Researcher: The target is the CheA signal transduction histidine kinase from Allochromatium.

Target sequence: MRHLNHDVLDTLRETLGESDFFEVTNTFAQQFERQLQALRQHAECRELPECAHILHSLKGSAGNIGAQTLAEITQTFEQQIRGGDISLESMIEVLSSTINTTIDELRDSGYLGAAP

Starting antibody Fv, numbered sequentially along each chain: VH: QVQLKESGPGLVAPSQSLSITCTVSGFRLILYVIHWVRQPPGKGLEWLGVINFAGVTTYNSALMSRLSINRDNSKSQVFLKLNSLQTDDTAIYYCARSDIADQDLLDYWGQGTLVTVSA VL: DIQMTQSPASLSASVGETVTITCRASENIDGGVAWYQHKQGKSPQLLVYNAFFLAEGVPSRFSGSGSGTQFSLKINSLQPEDFGSYYCQHTLDLPWTFGGGTKLEIK

Predicted starting complex, target first:
Amino acid sequence: MRHLNHDVLDTLRETLGESDFFEVTNTFAQQFERQLQALRQHAECRELPECAHILHSLKGSAGNIGAQTLAEITQTFEQQIRGGDISLESMIEVLSSTINTTIDELRDSGYLGAAP
Amino acid sequence: QVQLKESGPGLVAPSQSLSITCTVSGFRLILYVIHWVRQPPGKGLEWLGVINFAGVTTYNSALMSRLSINRDNSKSQVFLKLNSLQTDDTAIYYCARSDIADQDLLDYWGQGTLVTVSA
Amino acid sequence: DIQMTQSPASLSASVGETVTITCRASENIDGGVAWYQHKQGKSPQLLVYNAFFLAEGVPSRFSGSGSGTQFSLKINSLQPEDFGSYYCQHTLDLPWTFGGGTKLEIK
């Protein structure tokens, strides 16, 4: 899976144990979705400092669980906001796709627990 | 109800070690990052360090050689240890939490526990 | 380590006045500032996070502003319960640091 750093995820799984690992990974997955929703709202209102805050939080959360593509893309957009060179609509489209793919890869790799 | 409560020794001699336990209730510790902050008498707040959900620690640069933080999620406890105590380690010690989903703030703090370092 | 320089160290004002407390970061921290109120005998309380968001339950007479290296906490229409100490803190990267504090005394 090219969106994930499996070494990070496998180390967390080993360190935390299965039950705690799934609780943590599911919490981050839910966080990604909630933060994308908040980011859309602030982007629609063109509230750039609030967008940068959400991107910074997403970058840290993605890094903590090895969602490496999401971490890289959020860092890029955070820097673009600081530099004043950003298309907010394009950013939302890219982040939405990246978050959805990241969550799908987490699920498909068994990092969110068994499917229902 | 979210609560954090520090339990420490009260009075400790210089050169000894300080151990403080932060016991939490009303939330799952595994989903939170715990910070330690102290306030010496008549002085401002001093950040001491943090332990994240995975047990990774970062410490105040001036104290890192004497300081350790550990957690036990099954007991809902976080532990602060400060070695080689000096009288200027006298302070009120606080634990405070951050959500792993929003780590840029300390939303709940303990009541604090006074530790006096005196011969 | 990032240093936070807070001013003034102390401030006296009358009820109904507007006061402003400032913090300067030693390097660019974007909006990574939190503000805390600390009354003697109590735990610190979060007022503002990410430079300008009010914490739940904080009166709207409090506001935060700033970005980069310059940040402010403003208290409009000062009330008697607002006396105490105020601290800024950067939250961009670890390790965190607090400003030196501002003691607000009500005349």

Modeller: All the structures and binding outcomes here are computed predictions, and none comes from a measurement.

Researcher: What does heavy Ala101Ser, in CDR-H3, do?

Modeller: Predicted binding stays about the same. Alanine rests against target Gln31, and serine keeps that contact while adding backbone hydrogen bonds with target Gln31 and Ser57. Such bonds may only repay the cost of displacing water. The starting sequence remains the working design.

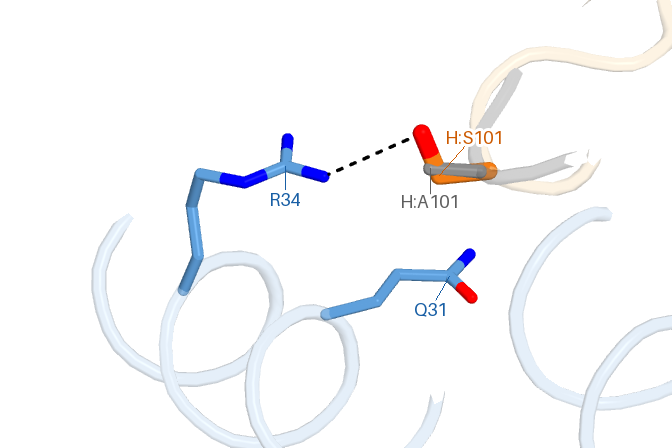
Heavy Ala101Ser, with the old side chain in gray, the new one in orange, and target Gln31 and Arg34 in blue. Each close-up shows one of several predicted models, with close polar atoms joined by dashes; the text follows the consensus of the predictions, so the two can differ.

Researcher: How about heavy Leu31Tyr, in CDR-H1?

Modeller: This mutant underperforms in silico. Leucine lies against target Thr27, whereas tyrosine contacts both Glu23 and Thr27 on the target and hydrogen bonds to each. Those contacts look favorable, so they don't explain the setback. Leucine stays.

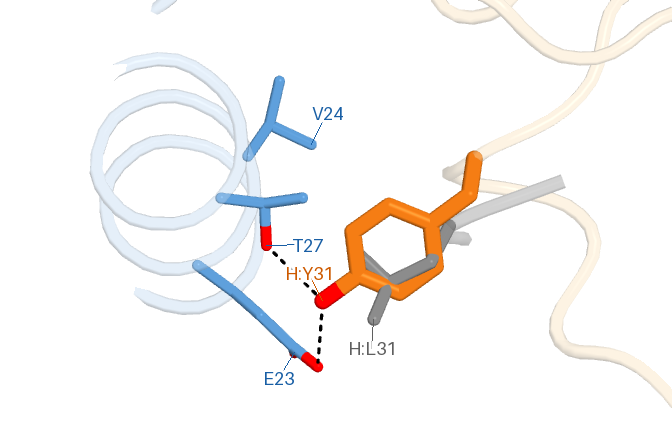
Heavy Leu31Tyr beside target Glu23, Val24 and Thr27.

Researcher: And light Leu92Ser, in CDR-L3?

Modeller: The modelled interaction is essentially unchanged. Neither residue makes lasting contact with the target. A backbone hydrogen bond appears elsewhere, between heavy Ala101 and target Ser61, but it brings no evident advantage, and the mutation is dropped.

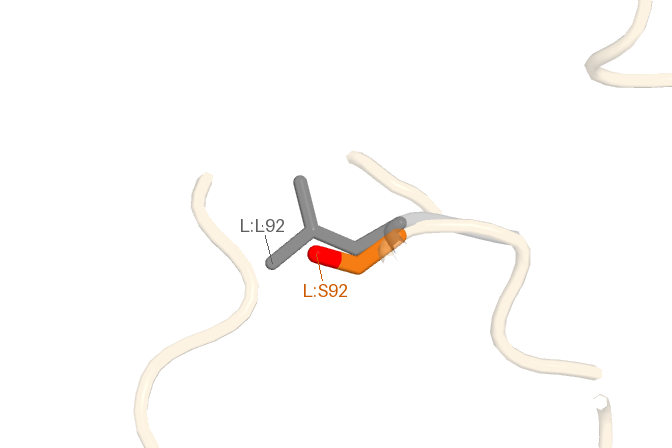
Light Leu92Ser, with the old binder overlaid on the new pose and no target residue near enough to draw.

Researcher: What happens with heavy Ile30Tyr, in CDR-H1?

Modeller: It is predicted to diminish binding sharply. Isoleucine sits against target Asp20 and Val24. With tyrosine, the antibody cannot be placed reliably on the target, so there are no new contacts to interpret. The long aromatic side chain may not fit where the compact, branched one does. Isoleucine is retained.

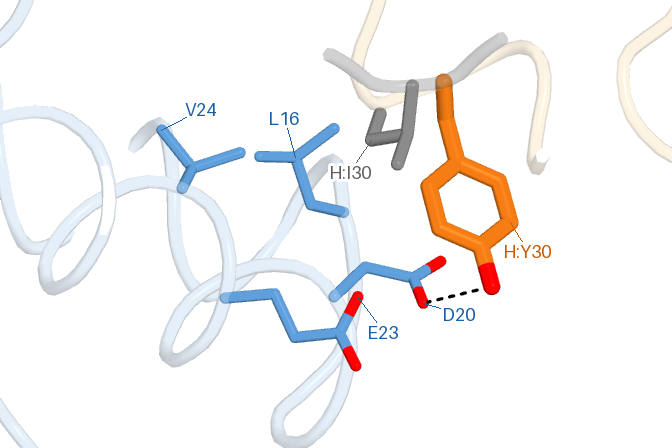
Heavy Ile30Tyr with target Leu16, Asp20, Glu23 and Val24.

Researcher: What about heavy Leu31Ala?

Modeller: It performs about like the working design in silico. Alanine only grazes target Glu23 and Thr27, giving up leucine's firmer contact with the latter. The pose shifts, though: heavy Arg28 gains a salt bridge to target Asp20 and packing against target Glu23, while heavy Ile100 reaches target Val24. These gains may offset the loss. Leucine is kept, although the position seems to tolerate shrinking better than it tolerates tyrosine.

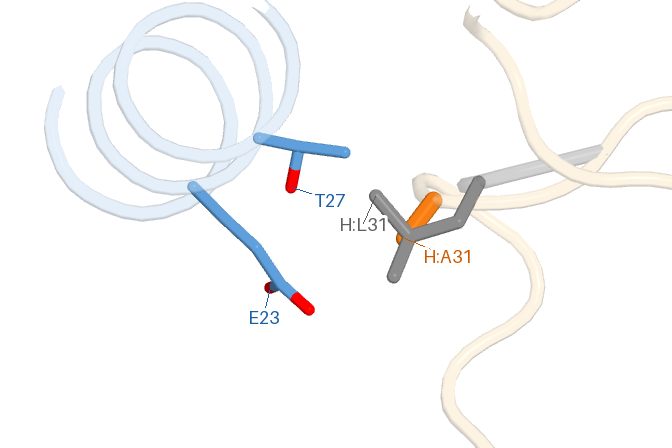
Heavy Leu31Ala near target Glu23 and Thr27.

Researcher: How does heavy Ala54His, in CDR-H2, fare?

Modeller: It is expected neither to help nor to hurt. Alanine just brushes target Leu12, Thr15 and Leu16, and histidine settles against Leu12. A fairly polar ring probably gains little from meeting a leucine, and the working design keeps alanine.

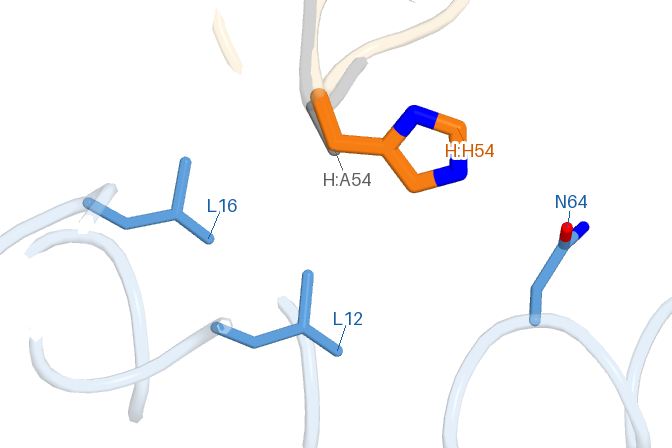
Heavy Ala54His with target Leu12, Leu16 and Asn64.

Researcher: And light Gly31Glu, in CDR-L1?

Modeller: That is predicted to boost binding. Glycine has no persistent contact with the target, while glutamate forms a salt bridge with target Arg82. Neighboring light Asp30 already pairs with that arginine, whose broad, positively charged end can engage more than one carboxylate. The added charge pairing is the likely source of the gain, and light Glu31 joins the working design.

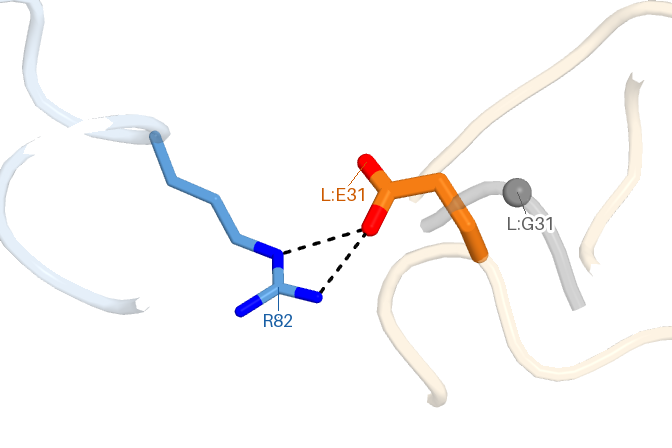
Light Gly31Glu and target Arg82.

Researcher: On that background, what does heavy Asp99Ser do in CDR-H3?

Modeller: Computed binding holds level. Neither aspartate nor serine engages the target consistently, which suggests this charge matters little to the interface. Heavy Leu31 picks up a contact with target Glu23, without a clear benefit. Aspartate stays.

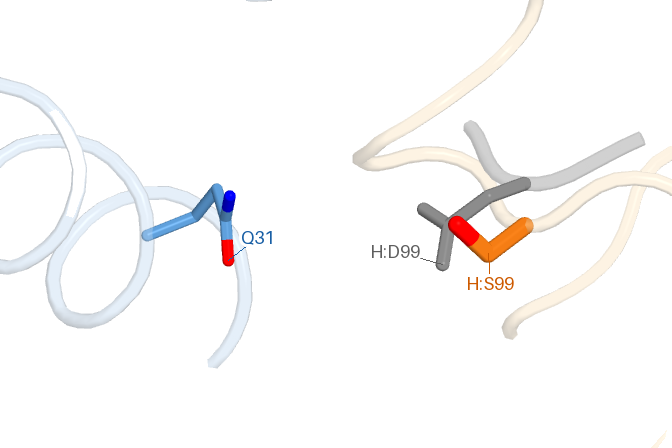
Heavy Asp99Ser shown with target Gln31.

Researcher: What about heavy Ala101Thr, in the same loop?

Modeller: The modelled interaction gets stronger. In the working design, alanine contacts target Gln31 and makes a backbone hydrogen bond with target Ser57. Threonine lacks that bond but lies against target Phe28 as well as Gln31. Elsewhere, heavy Leu31 gains contact with target Glu23, and heavy Phe53 with target Leu16.

Serine also offers a hydroxyl and is neutral on the starting background, so threonine's extra methyl group plausibly makes the difference by reaching the aromatic ring. Heavy Thr101 is carried forward alongside light Glu31.

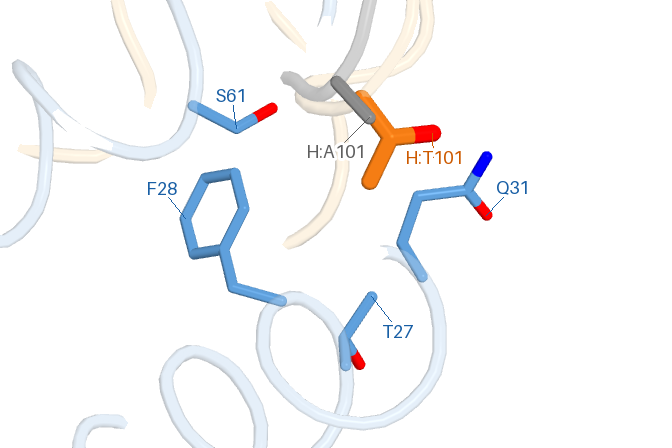
Heavy Ala101Thr among target Thr27, Phe28, Gln31 and Ser61.

Researcher: How does heavy Gln103Leu, also in CDR-H3, turn out?

Modeller: It is expected to hurt binding. Both side chains only skim target Asn64, so the local contacts offer no explanation. The mutant does lose the salt bridge between light Asp30 and target Arg82. That could contribute, although how the effect would travel there is unclear. Glutamine remains.

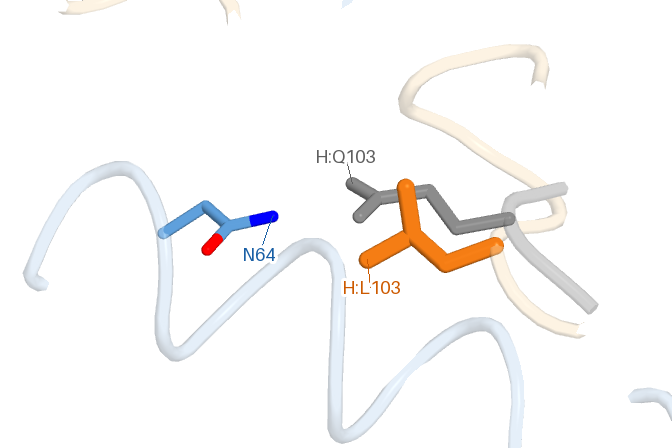
Heavy Gln103Leu next to target Asn64.

Researcher: And light Asn50Met, in CDR-L2?

Modeller: There is little difference in predicted binding. Asparagine leans on target His53, and the longer methionine extends to target His56 too. The cost of ordering a flexible side chain may cancel the added contact. The mutation is not adopted.

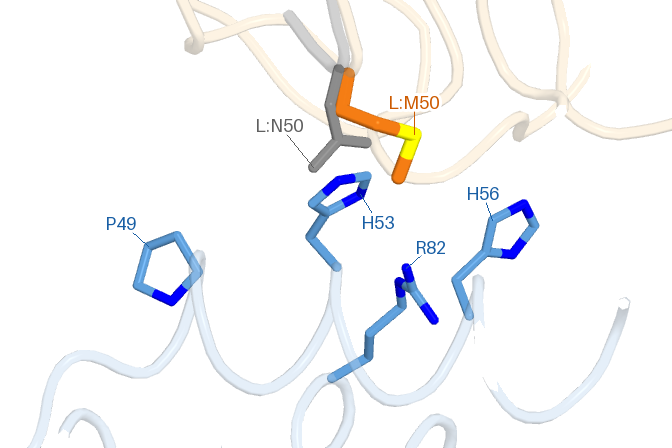
Light Asn50Met with target Pro49, His53, His56 and Arg82.

Researcher: What does light Phe52Trp do in that loop?

Modeller: In silico, it is roughly a tie. Neither ring holds a stable contact with the target, so the larger one apparently has nothing more to offer. Phenylalanine stays.

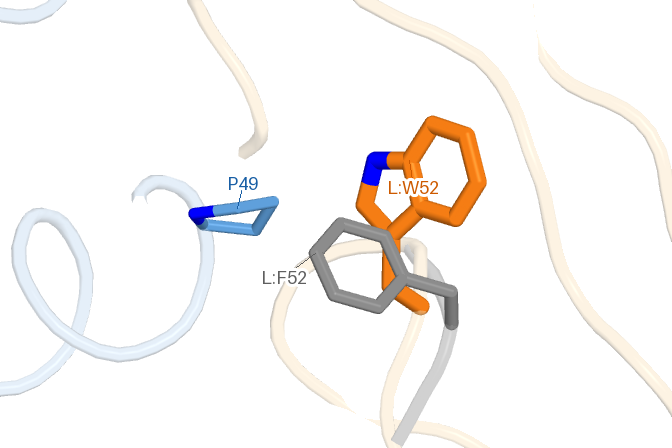
Light Phe52Trp shown with target Pro49.

Researcher: How about heavy Phe53Met, in CDR-H2?

Modeller: The modelled interaction gets weaker. Phenylalanine nestles among target Leu12, Leu16, Val24, Phe28 and Asn64, a largely hydrophobic patch. Of these, methionine keeps only Phe28, and heavy Ile30 also loses touch with target Val24. Hydrophobicity alone seems insufficient: a broad, rigid ring probably spans this patch in a way a slender chain cannot. The working design keeps phenylalanine.

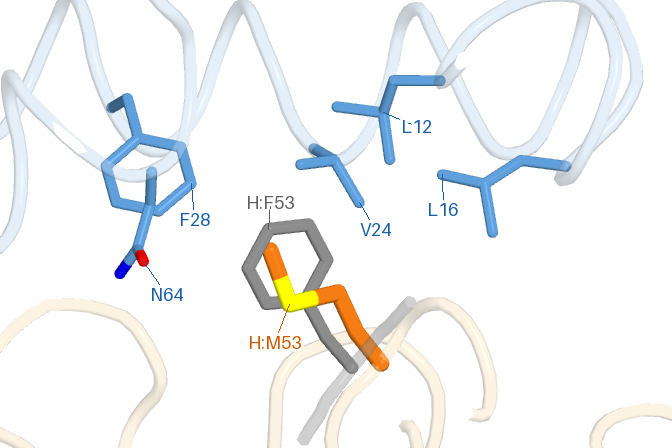
Heavy Phe53Met with target Leu12, Leu16, Val24, Phe28 and Asn64.

Researcher: And heavy Ile100Asn, in CDR-H3?

Modeller: This mutant underperforms by a wide margin in silico. Asparagine still meets target Phe28, as isoleucine does, but packing elsewhere falls away. Heavy Leu31 parts from target Glu23, heavy Phe53 from target Leu16, and heavy Thr101 from target Phe28. A new hydrogen bond between heavy Gln103 and target Asn64 does not appear to compensate. A polar amide is likely costly to bury against this hydrophobic surface, and may unsettle its neighbors. Isoleucine is kept.

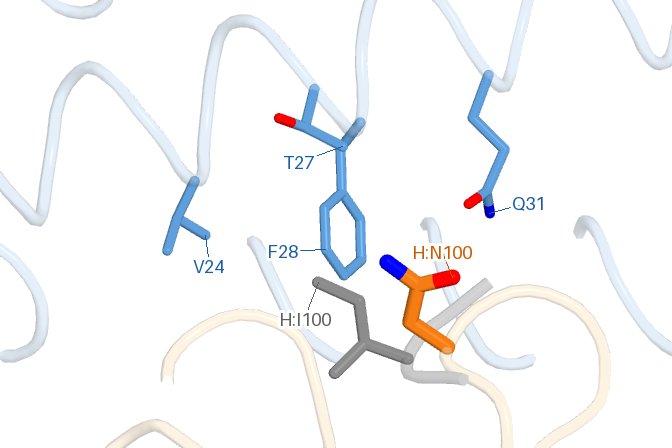
Heavy Ile100Asn beside target Val24, Thr27, Phe28 and Gln31.

Researcher: Which design comes out best overall?

Modeller: The one combining light Gly31Glu and heavy Ala101Thr. It far outperforms the starting antibody in silico, and its interface is predicted with confidence.

Its sequence is: VH: QVQLKESGPGLVAPSQSLSITCTVSGFRLILYVIHWVRQPPGKGLEWLGVINFAGVTTYNSALMSRLSINRDNSKSQVFLKLNSLQTDDTAIYYCARSDITDQDLLDYWGQGTLVTVSA VL: DIQMTQSPASLSASVGETVTITCRASENIDEGVAWYQHKQGKSPQLLVYNAFFLAEGVPSRFSGSGSGTQFSLKINSLQPEDFGSYYCQHTLDLPWTFGGGTKLEIK

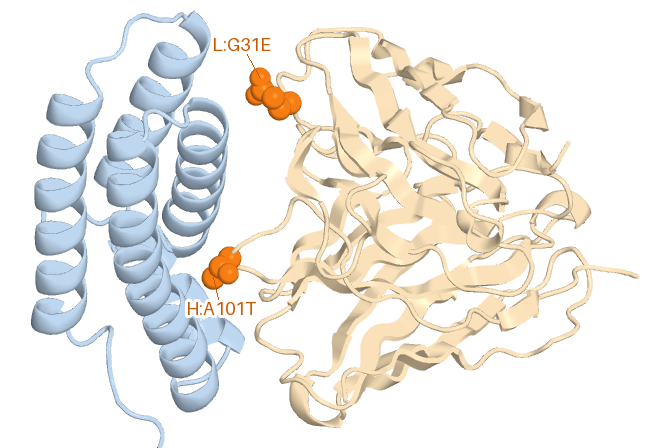
The whole final complex, with the target in pale blue, the binder in pale orange, and the side chains from light Gly31Glu and heavy Ala101Thr as orange spheres.

Researcher: So what does this target want from a binder?

Modeller: The predictions favor closely fitted hydrophobic side chains on the helical surface around target Leu12, Leu16, Val24 and Phe28. That means an aromatic ring at heavy Phe53, branched aliphatic residues at heavy Ile30 and Ile100, and a small branched residue at heavy Thr101 that reaches both Phe28 and Gln31 on the target.

They also favor complementary charges, with light Asp30 and Glu31 facing target Arg82. Heavy Arg28 likewise pairs with target Asp20 and Glu23, though no mutant tests it. Light Tyr49, Asn50 and Phe53 gather around target His53, and heavy Asp104 hydrogen bonds to target His56. Of that group, only light Asn50 is varied, and methionine does about as well.

The changes to avoid are tyrosine at heavy position 30 or 31, methionine in place of the heavy Phe53 ring, polar asparagine at heavy 100, and leucine at heavy 103. Mutations that stay out of the target's reach make little predicted difference, and extra contacts alone do not ensure a gain. The modelled improvements come where a small residue grows to meet a chemically suitable partner.